Mutations in a nanobody against Colwellia ribosomal protein S30

The starting design was a 125-residue nanobody with no well-defined position on its target, the 30S ribosomal protein S30 from an unclassified Colwellia. All structures and outcomes here are computed predictions, plausible but unverified by experiment.

Target sequence: MKIDIQNTLVDYDPTLEADIQRRLMLAFSNVKSHISSVTIILTNVLSRTAQHTKHCSLIITLKQFSEILIEDSQVDIYSAIDRTIQKATRLIYRKTSSQANTR

Starting nanobody: QVQLQESGGGLVQAGGSLRLSCAASGRTRFIKVLGWFRQAPGKEREFVAAISRSSGSTKYVDSVKGRFTISRDNSKNTVYLEMNSLKPEDTAVYYCGASLLDLPQAANINAYPYWGQGTQVTVSS

Predicted structure:
Amino acid sequence: MKIDIQNTLVDYDPTLEADIQRRLMLAFSNVKSHISSVTIILTNVLSRTAQHTKHCSLIITLKQFSEILIEDSQVDIYSAIDRTIQKATRLIYRKTSSQANTR
Amino acid sequence: QVQLQESGGGLVQAGGSLRLSCAASGRTRFIKVLGWFRQAPGKEREFVAAISRSSGSTKYVDSVKGRFTISRDNSKNTVYLEMNSLKPEDTAVYYCGASLLDLPQAANINAYPYWGQGTQVTVSS
Repeated sequence: MKIDIQNTLVDYDPTLEADIQRRLMLAFSNVKSHISSVTIILTNVLSRTAQHTKHCSLIITLKQFSEILIEDSQVDIYSAIDRTIQKATRLIYRKTSSQANTR
Repeated sequence: QVQLQESGGGLVQAGGSLRLSCAASGRTRFIKVLGWFRQAPGKEREFVAAISRSSGSTKYVDSVKGRFTISRDNSKNTVYLEMNSLKPEDTAVYYCGASLLDLPQAANINAYPYWGQGTQVTVSS
């Protein structure tokens, strides 16, 4: 499983990228055989009103299904990442559990 | 990769009209919103209008409501901005943006990872 991190945040932190890689590896451990690659895109959402939100997008290339994109926006970047990963894990599990589509 | 190509800018007198186009190409499947932003000399880039590719829902900045209309042609991956009753304060470079977020986040400039080169609109008095 190849991980690609696209970090466009204003406050770049090298520790953040290592932490993202660890979180992705742990979260996808049970579905790793179905995943070719994961791309995570971090966007800093700035407002003229000083309201700051962080956005996380996951683009996941699956071996047997169409590529998927999962995203979430939170005030805190780690919250955005965690929720995006949680959503992605649920979606991948449903797609790769062919029992859901068996007739 | 998404590429955005703006066209239709130019010089027009106050009260006049222009139609901007933005053609999207490349990996457009994950784009949820196409939008227009503008940047006047010495100012920050600011939101103008956006349209959802899936729902067709639109959003406008208050200063252009009733004067500007955003529309789409999904078969051509193209978005349009019809600008009527133009004023000198509408003078700016107009940028097309593409976002992976749907409305209501389409008005946030930092939600747009993809941008065109811009097209100049100049409104003379």

Numbering runs sequentially along each chain, without an antibody scheme. Each design was made from the best nanobody so far, called the parent sequence.

The first design changed phenylalanine 30 to leucine in CDR1 and leucine 101 to lysine in CDR3. Predicted recognition of the target was poorer than in the parent sequence. Neither version had a reliable pose, so contacts could not explain why.

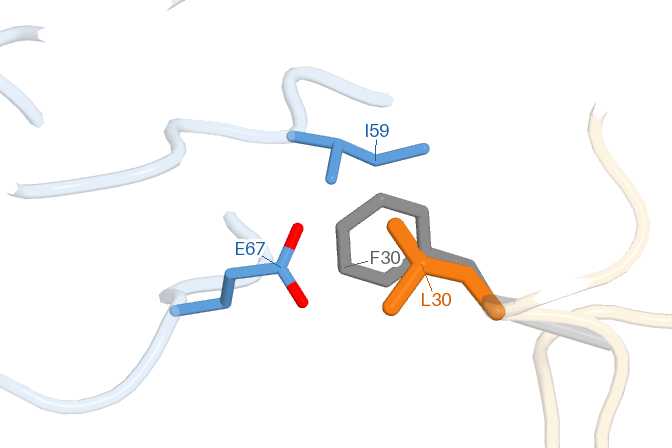
Phenylalanine 30 to leucine near target Ile59 and Glu67, with the old binder overlaid on the new pose (old side chain gray, new orange, target residues blue). Dashes in these pictures mark polar contacts in a single prediction; the text counts only contacts that most of the models share.

The next design changed leucine 100 to isoleucine and asparagine 108 to glycine, both in CDR3. It was expected to keep about the same affinity. Its placement remained uncertain, and the parent sequence was retained.

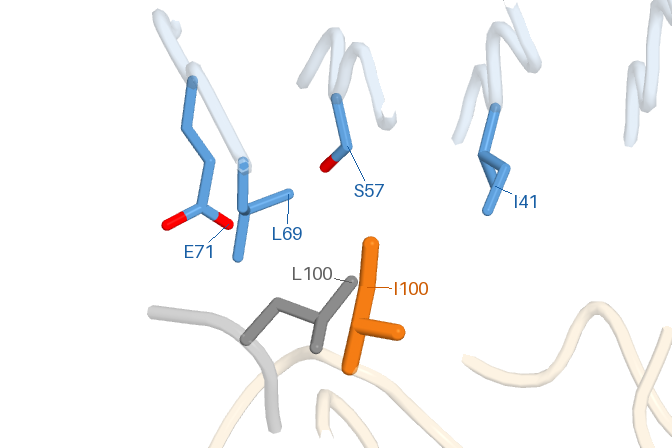
Leucine 100 to isoleucine, with target Ile41, Ser57, Leu69 and Glu71.

Phenylalanine 30 to valine and lysine 32 to glutamate in CDR1 were combined with leucine 101 to proline. In silico, this looked like a downgrade. No clear pose emerged to show whether the smaller side chain, reversed charge or stiffer backbone mattered.

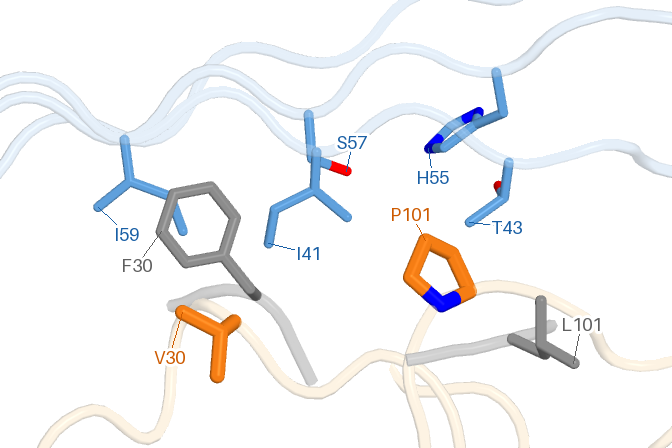
Phenylalanine 30 to valine and leucine 101 to proline near target Ile41, His55 and Ile59, with the old binder overlaid.

Phenylalanine 30 to aspartate, with asparagine 110 to leucine in CDR3, gave a weaker predicted hit than the parent sequence. Again there were no dependable contacts to interpret.

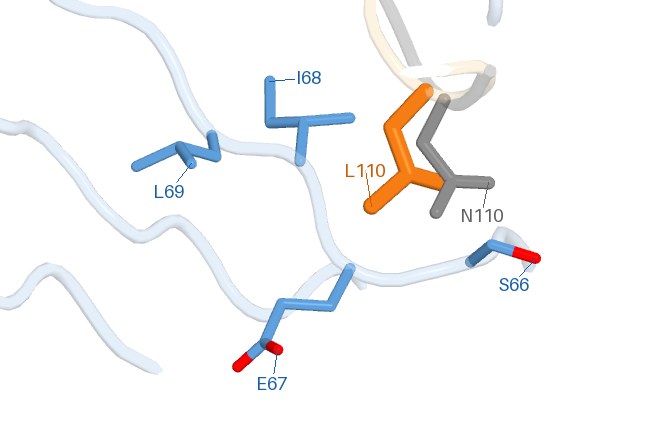
Asparagine 110 to leucine near target Ser66 to Leu69, with the old binder overlaid.

Another design changed leucine 100 to glycine, asparagine 108 to histidine and isoleucine 109 to leucine, all in CDR3. The modelled hold on the target loosened. The pose was still unresolved, and the starting design remained the parent sequence.

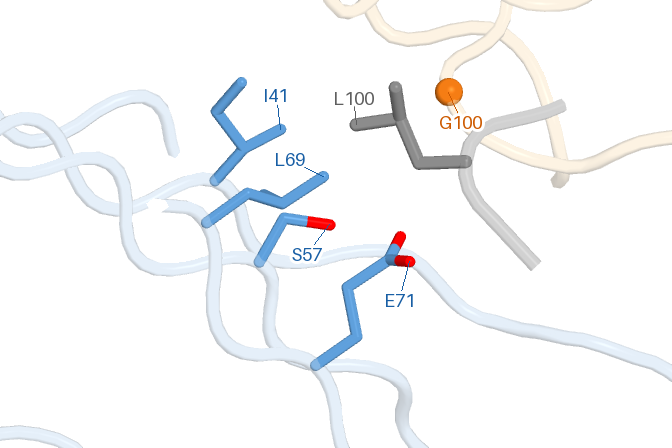
Leucine 100 to glycine, with target Ile41, Ser57, Leu69 and Glu71.

Leucine 100 to threonine was paired with proline 104 to tyrosine, also in CDR3. Predicted recognition improved, and this became the parent sequence. The nanobody now had a defined position against the target's strands. Its Tyr104 lay against Arg48 in a target loop, while Thr100 grazed target Ile41, Ser57 and Glu71. An aromatic ring suits the flat end of an arginine and may have helped seat CDR3, although either mutation could have been responsible.

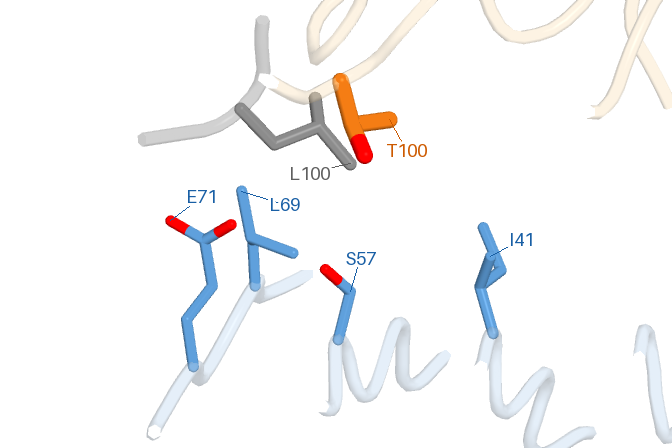
Leucine 100 to threonine, with target Ile41, Ser57, Leu69 and Glu71.

Next came phenylalanine 30 to valine and tyrosine 104 to histidine. Phe30 had rested on target Ile59, Glu67, Ile68 and Leu69, and Tyr104 on target Arg48. The variant was predicted to lose much affinity and was dropped. It had no settled pose, perhaps because valine was too short to cover that largely hydrophobic patch, or because histidine suited the arginine less well.

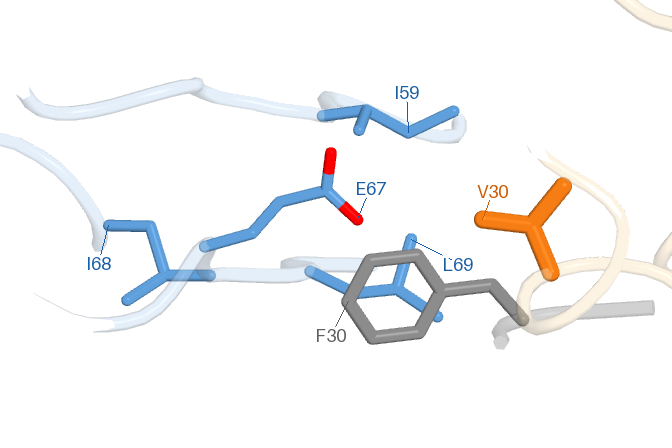
Phenylalanine 30 to valine, with target Ile59, Glu67, Ile68 and Leu69.

Leucine 101 to serine was tried with glutamine 105 to leucine in CDR3. Leu101 had touched target His55, while Gln105 had touched target Val45 and hydrogen-bonded to the backbone of Leu46. Computationally, this looked like a large downgrade. The nanobody could no longer be placed reliably, possibly because it gave up both nonpolar packing and a side chain able to hydrogen-bond.

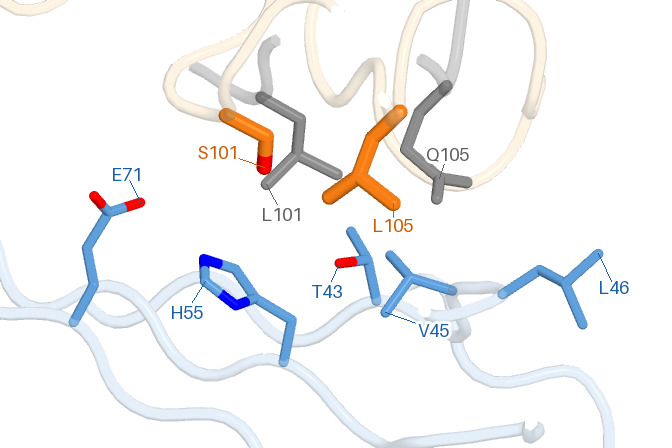
Leucine 101 to serine and glutamine 105 to leucine, with target Val45, Leu46 and His55.

Leucine 101 to valine was then paired with asparagine 108 to threonine. Leu101 had lain against target His55, and Asn108 had hydrogen-bonded to the backbone of target Asn44. The result was a far stronger predicted hit and became the parent sequence. Val101 packed against target Val45 and His55, and Thr108 against target Val45, Leu46 and His52.

Elsewhere, binder Thr100 gained a hydrogen bond to target Ser57. Binder Asn110 paired backbone to backbone with target Asn44, and binder Gln105 exchanged its earlier bond to target Leu46 for the same kind of pairing. Valine and threonine are beta-branched and favor extended backbones, so together they may have helped CDR3 align with the target strand.

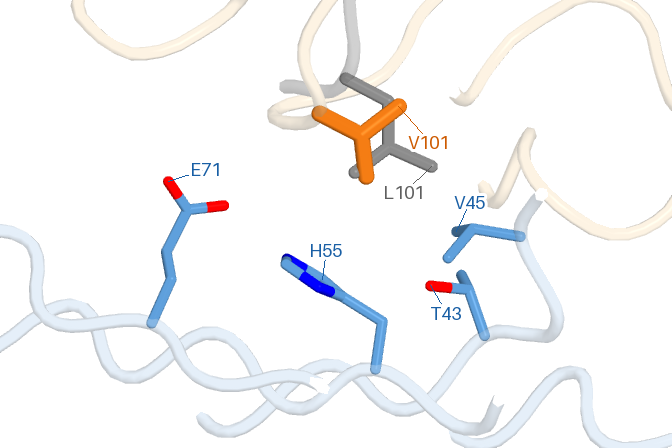
Leucine 101 to valine, with target Thr43, Val45, His55 and Glu71.

The following design changed arginine 27 to lysine in CDR1 and alanine 111 to tyrosine in CDR3. Arg27 had hydrogen-bonded to target Thr39 and Thr61, touched Ile59 and formed a salt bridge with Glu67. Ala111 had paired with the backbone of target Asn44 and touched Val45. The predicted hold loosened sharply, and the pose became uncertain. Lysine keeps the charge but probably could not reproduce arginine's spread of hydrogen bonds, and tyrosine may have crowded the paired backbones.

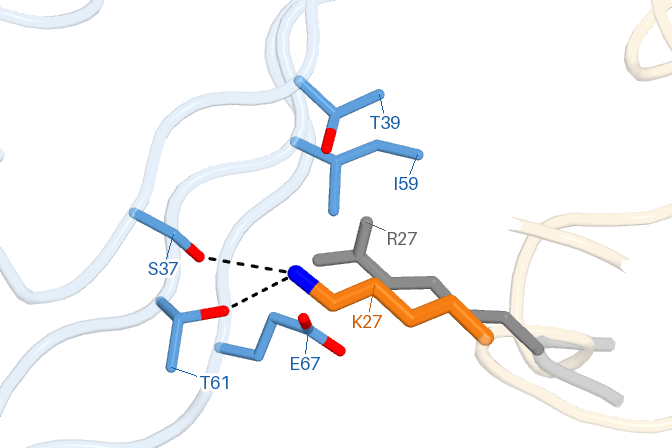
Arginine 27 to lysine, with target Thr39, Ile59, Thr61 and Glu67.

Threonine 100 to leucine was combined with tyrosine 104 to glutamate. Thr100 had bonded to target Ser57, and Tyr104 had covered target Ser47 and Arg48. Predicted recognition was far poorer. Leu100 touched target Ile41 but offered no side-chain hydrogen bond, and Glu104 found no stable partner despite carrying the opposite charge to the arginine. Binder Pro113 reached target Thr43, but binder Gln105 lost its backbone pairing with target Leu46 and Thr108 its packing there, suggesting that CDR3 had shifted.

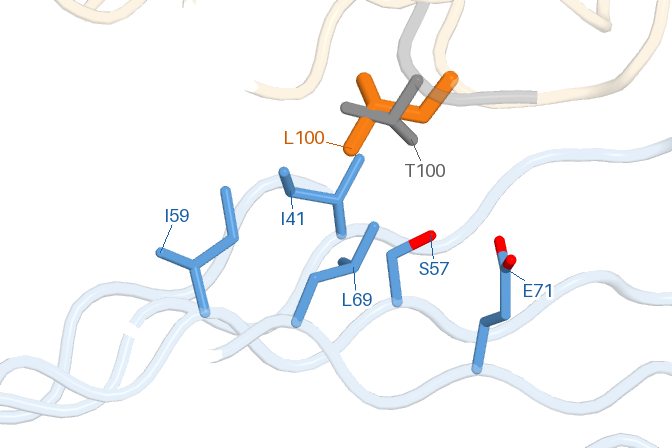
Threonine 100 to leucine, with target Ile41, Ser57 and Glu71.

Arginine 27 to tyrosine came with two CDR3 mutations, alanine 107 to tyrosine and proline 113 to glutamine. Arg27 had linked target Thr39, Thr61 and Glu67, Ala107 had brushed target Leu46, and Pro113 had rested on target Ile41. A large loss of affinity was predicted. No reliable pose remained, which fitted a need for the arginine's polar network, though the other mutations may have contributed.

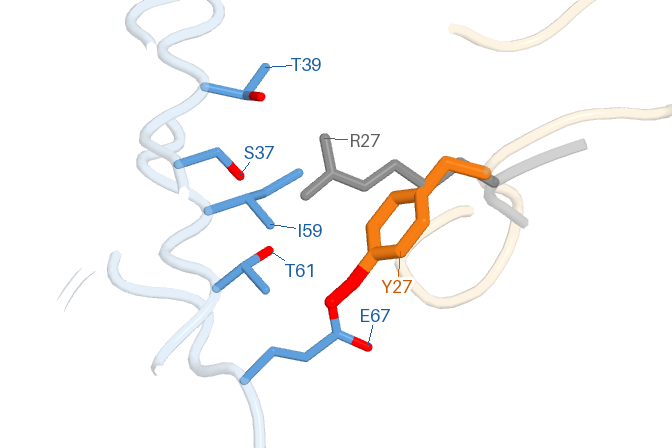
Arginine 27 to tyrosine, with target Thr39, Ile59, Thr61 and Glu67.

Tyrosine 104 to arginine and alanine 111 to serine replaced the ring on target Ser47 and Arg48 and the small residue beside target Asn44 and Val45. In silico, this looked like a downgrade. Arg104 sat close to target Arg48, where the like charges probably repelled. Ser111 hydrogen-bonded to the backbone of target Asn44 but lacked alanine's packing on Val45. Binder Thr108 lost target Leu46, and new packing by binder Ala107, Pro113 and Tyr114 apparently did not compensate.

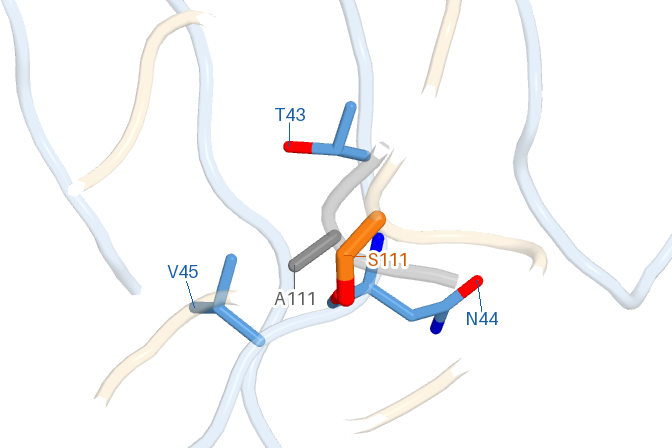
Alanine 111 to serine, with target Thr43, Asn44 and Val45.

Another design changed phenylalanine 30 to serine, tyrosine 104 to phenylalanine and threonine 108 to aspartate. The old residues had touched, respectively, the target's Ile59 patch, its Ser47 and Arg48, and its Val45, Leu46 and His52. This was a far weaker predicted hit, with no clear placement. Small polar groups plausibly suited the two hydrophobic surfaces poorly, and the effect of removing the tyrosine hydroxyl could not be separated.

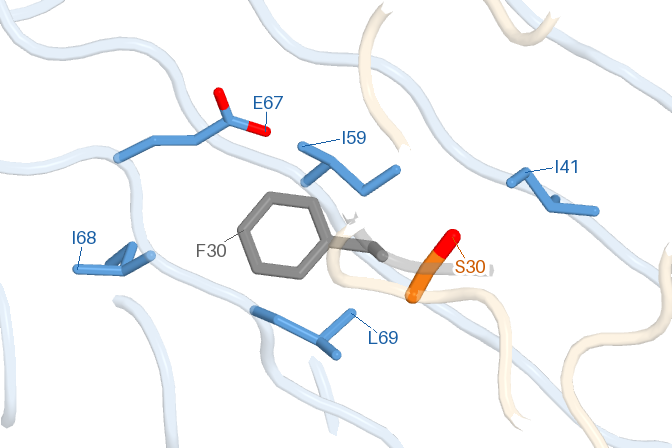
Phenylalanine 30 to serine, with target Ile59, Glu67, Ile68 and Leu69.

Glutamine 105 to aspartate was paired with threonine 108 to aspartate. Both old residues had contacted target Val45 and Leu46, with Gln105 also hydrogen-bonding to target Ser73. The computed hold loosened greatly. Each aspartate touched only target Leu46, and hydrogen bonds from binder Arg27, Thr100 and Asn110 to target Thr61, Ser57 and Asn44, respectively, disappeared. Two nearby negative charges against nonpolar side chains may have unsettled the wider interface.

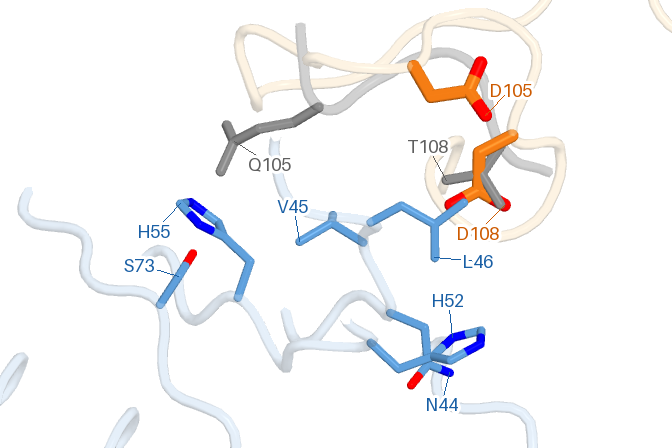
Glutamine 105 and threonine 108 to aspartate, with target Val45, Leu46, His52 and Ser73.

Still on the same parent sequence, valine 101 to tyrosine was combined with tyrosine 104 to glutamate. Val101 had touched target Val45 and His55, and Tyr104 target Ser47 and Arg48. Predicted recognition was much poorer, and the pose was undefined. Tyrosine may have been too bulky at 101, while glutamate again removed the ring at 104.

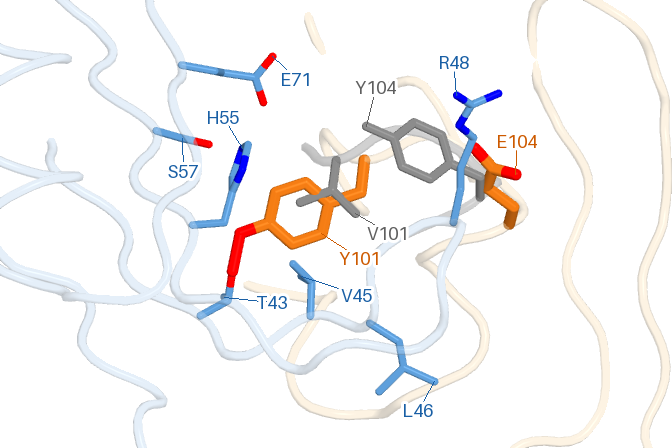
Valine 101 to tyrosine and tyrosine 104 to glutamate, with target Val45, Arg48 and His55.

Arginine 29 to lysine and phenylalanine 30 to tryptophan in CDR1 were joined by tyrosine 114 to tryptophan in CDR3. Arg29 had bonded to the backbone of target Glu67, Phe30 had covered the target's Ile59 patch, and Tyr114 had touched and hydrogen-bonded to target Gln6. The variant was predicted to gain affinity and was kept. Lys29 only grazed target Glu67, but Trp30 hydrogen-bonded to it while retaining phenylalanine's packing. Trp114 lost tyrosine's hydrogen bond but spanned target Gln6 and Ile41. Together, the larger rings may have outweighed the lost bonds.

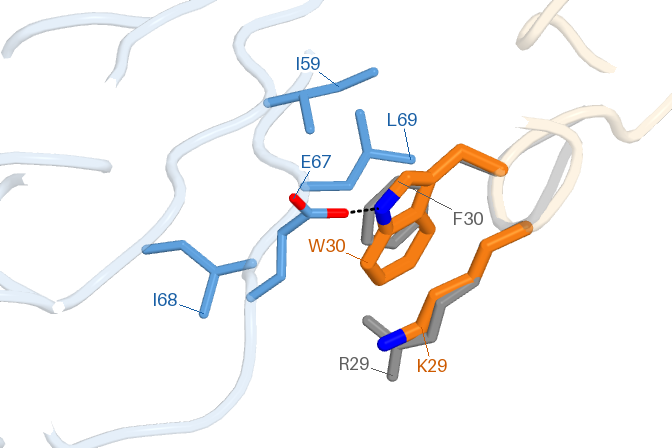
Arginine 29 to lysine and phenylalanine 30 to tryptophan, with target Ile59, Glu67, Ile68 and Leu69.

That design was the best overall, with a confidently modelled interface and far better predicted binding than the start. It carried Lys29, Trp30, Thr100, Val101, Tyr104, Thr108 and Trp114.

Final nanobody: QVQLQESGGGLVQAGGSLRLSCAASGRTKWIKVLGWFRQAPGKEREFVAAISRSSGSTKYVDSVKGRFTISRDNSKNTVYLEMNSLKPEDTAVYYCGASTVDLYQAATINAYPWWGQGTQVTVSS

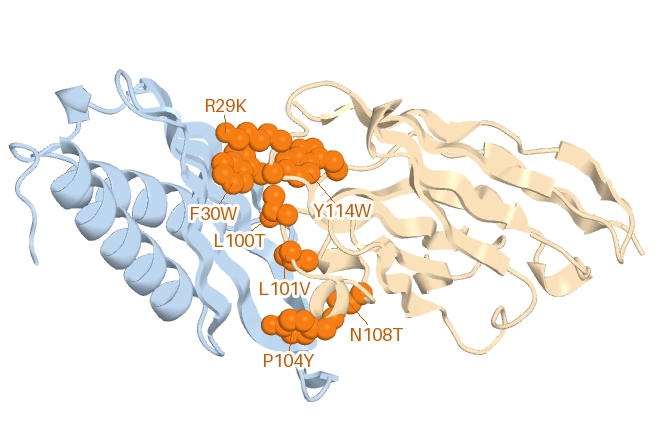
The final complex, with the target pale blue, the binder pale orange and side chains that differ from the start as orange spheres.

Because mutations always came in groups, preferences at single positions remained inferences. In CDR1, the predictions favored arginine at 27 to link target Thr39, Thr61 and Glu67, and a large aromatic at 30 over target Ile59, Ile68 and Leu69. Binder Lys32 added a salt bridge to target Glu71.

In CDR3, they favored backbone pairing from positions 105, 110 and 111 to target Leu46 and Asn44, supported by compact side chains: threonine at 100 for target Ser57, and valine at 101, threonine at 108 and alanine at 111 around target Val45. Glutamine at 105 reached target Ser73, tyrosine at 104 covered target Arg48, and proline at 113 and tryptophan at 114 met target Ile41. The predictions went against designs that replaced binder Arg27, shrank residue 30, put tyrosine at 101 or 111, placed either charge at 104, or brought aspartate against target Val45 and Leu46.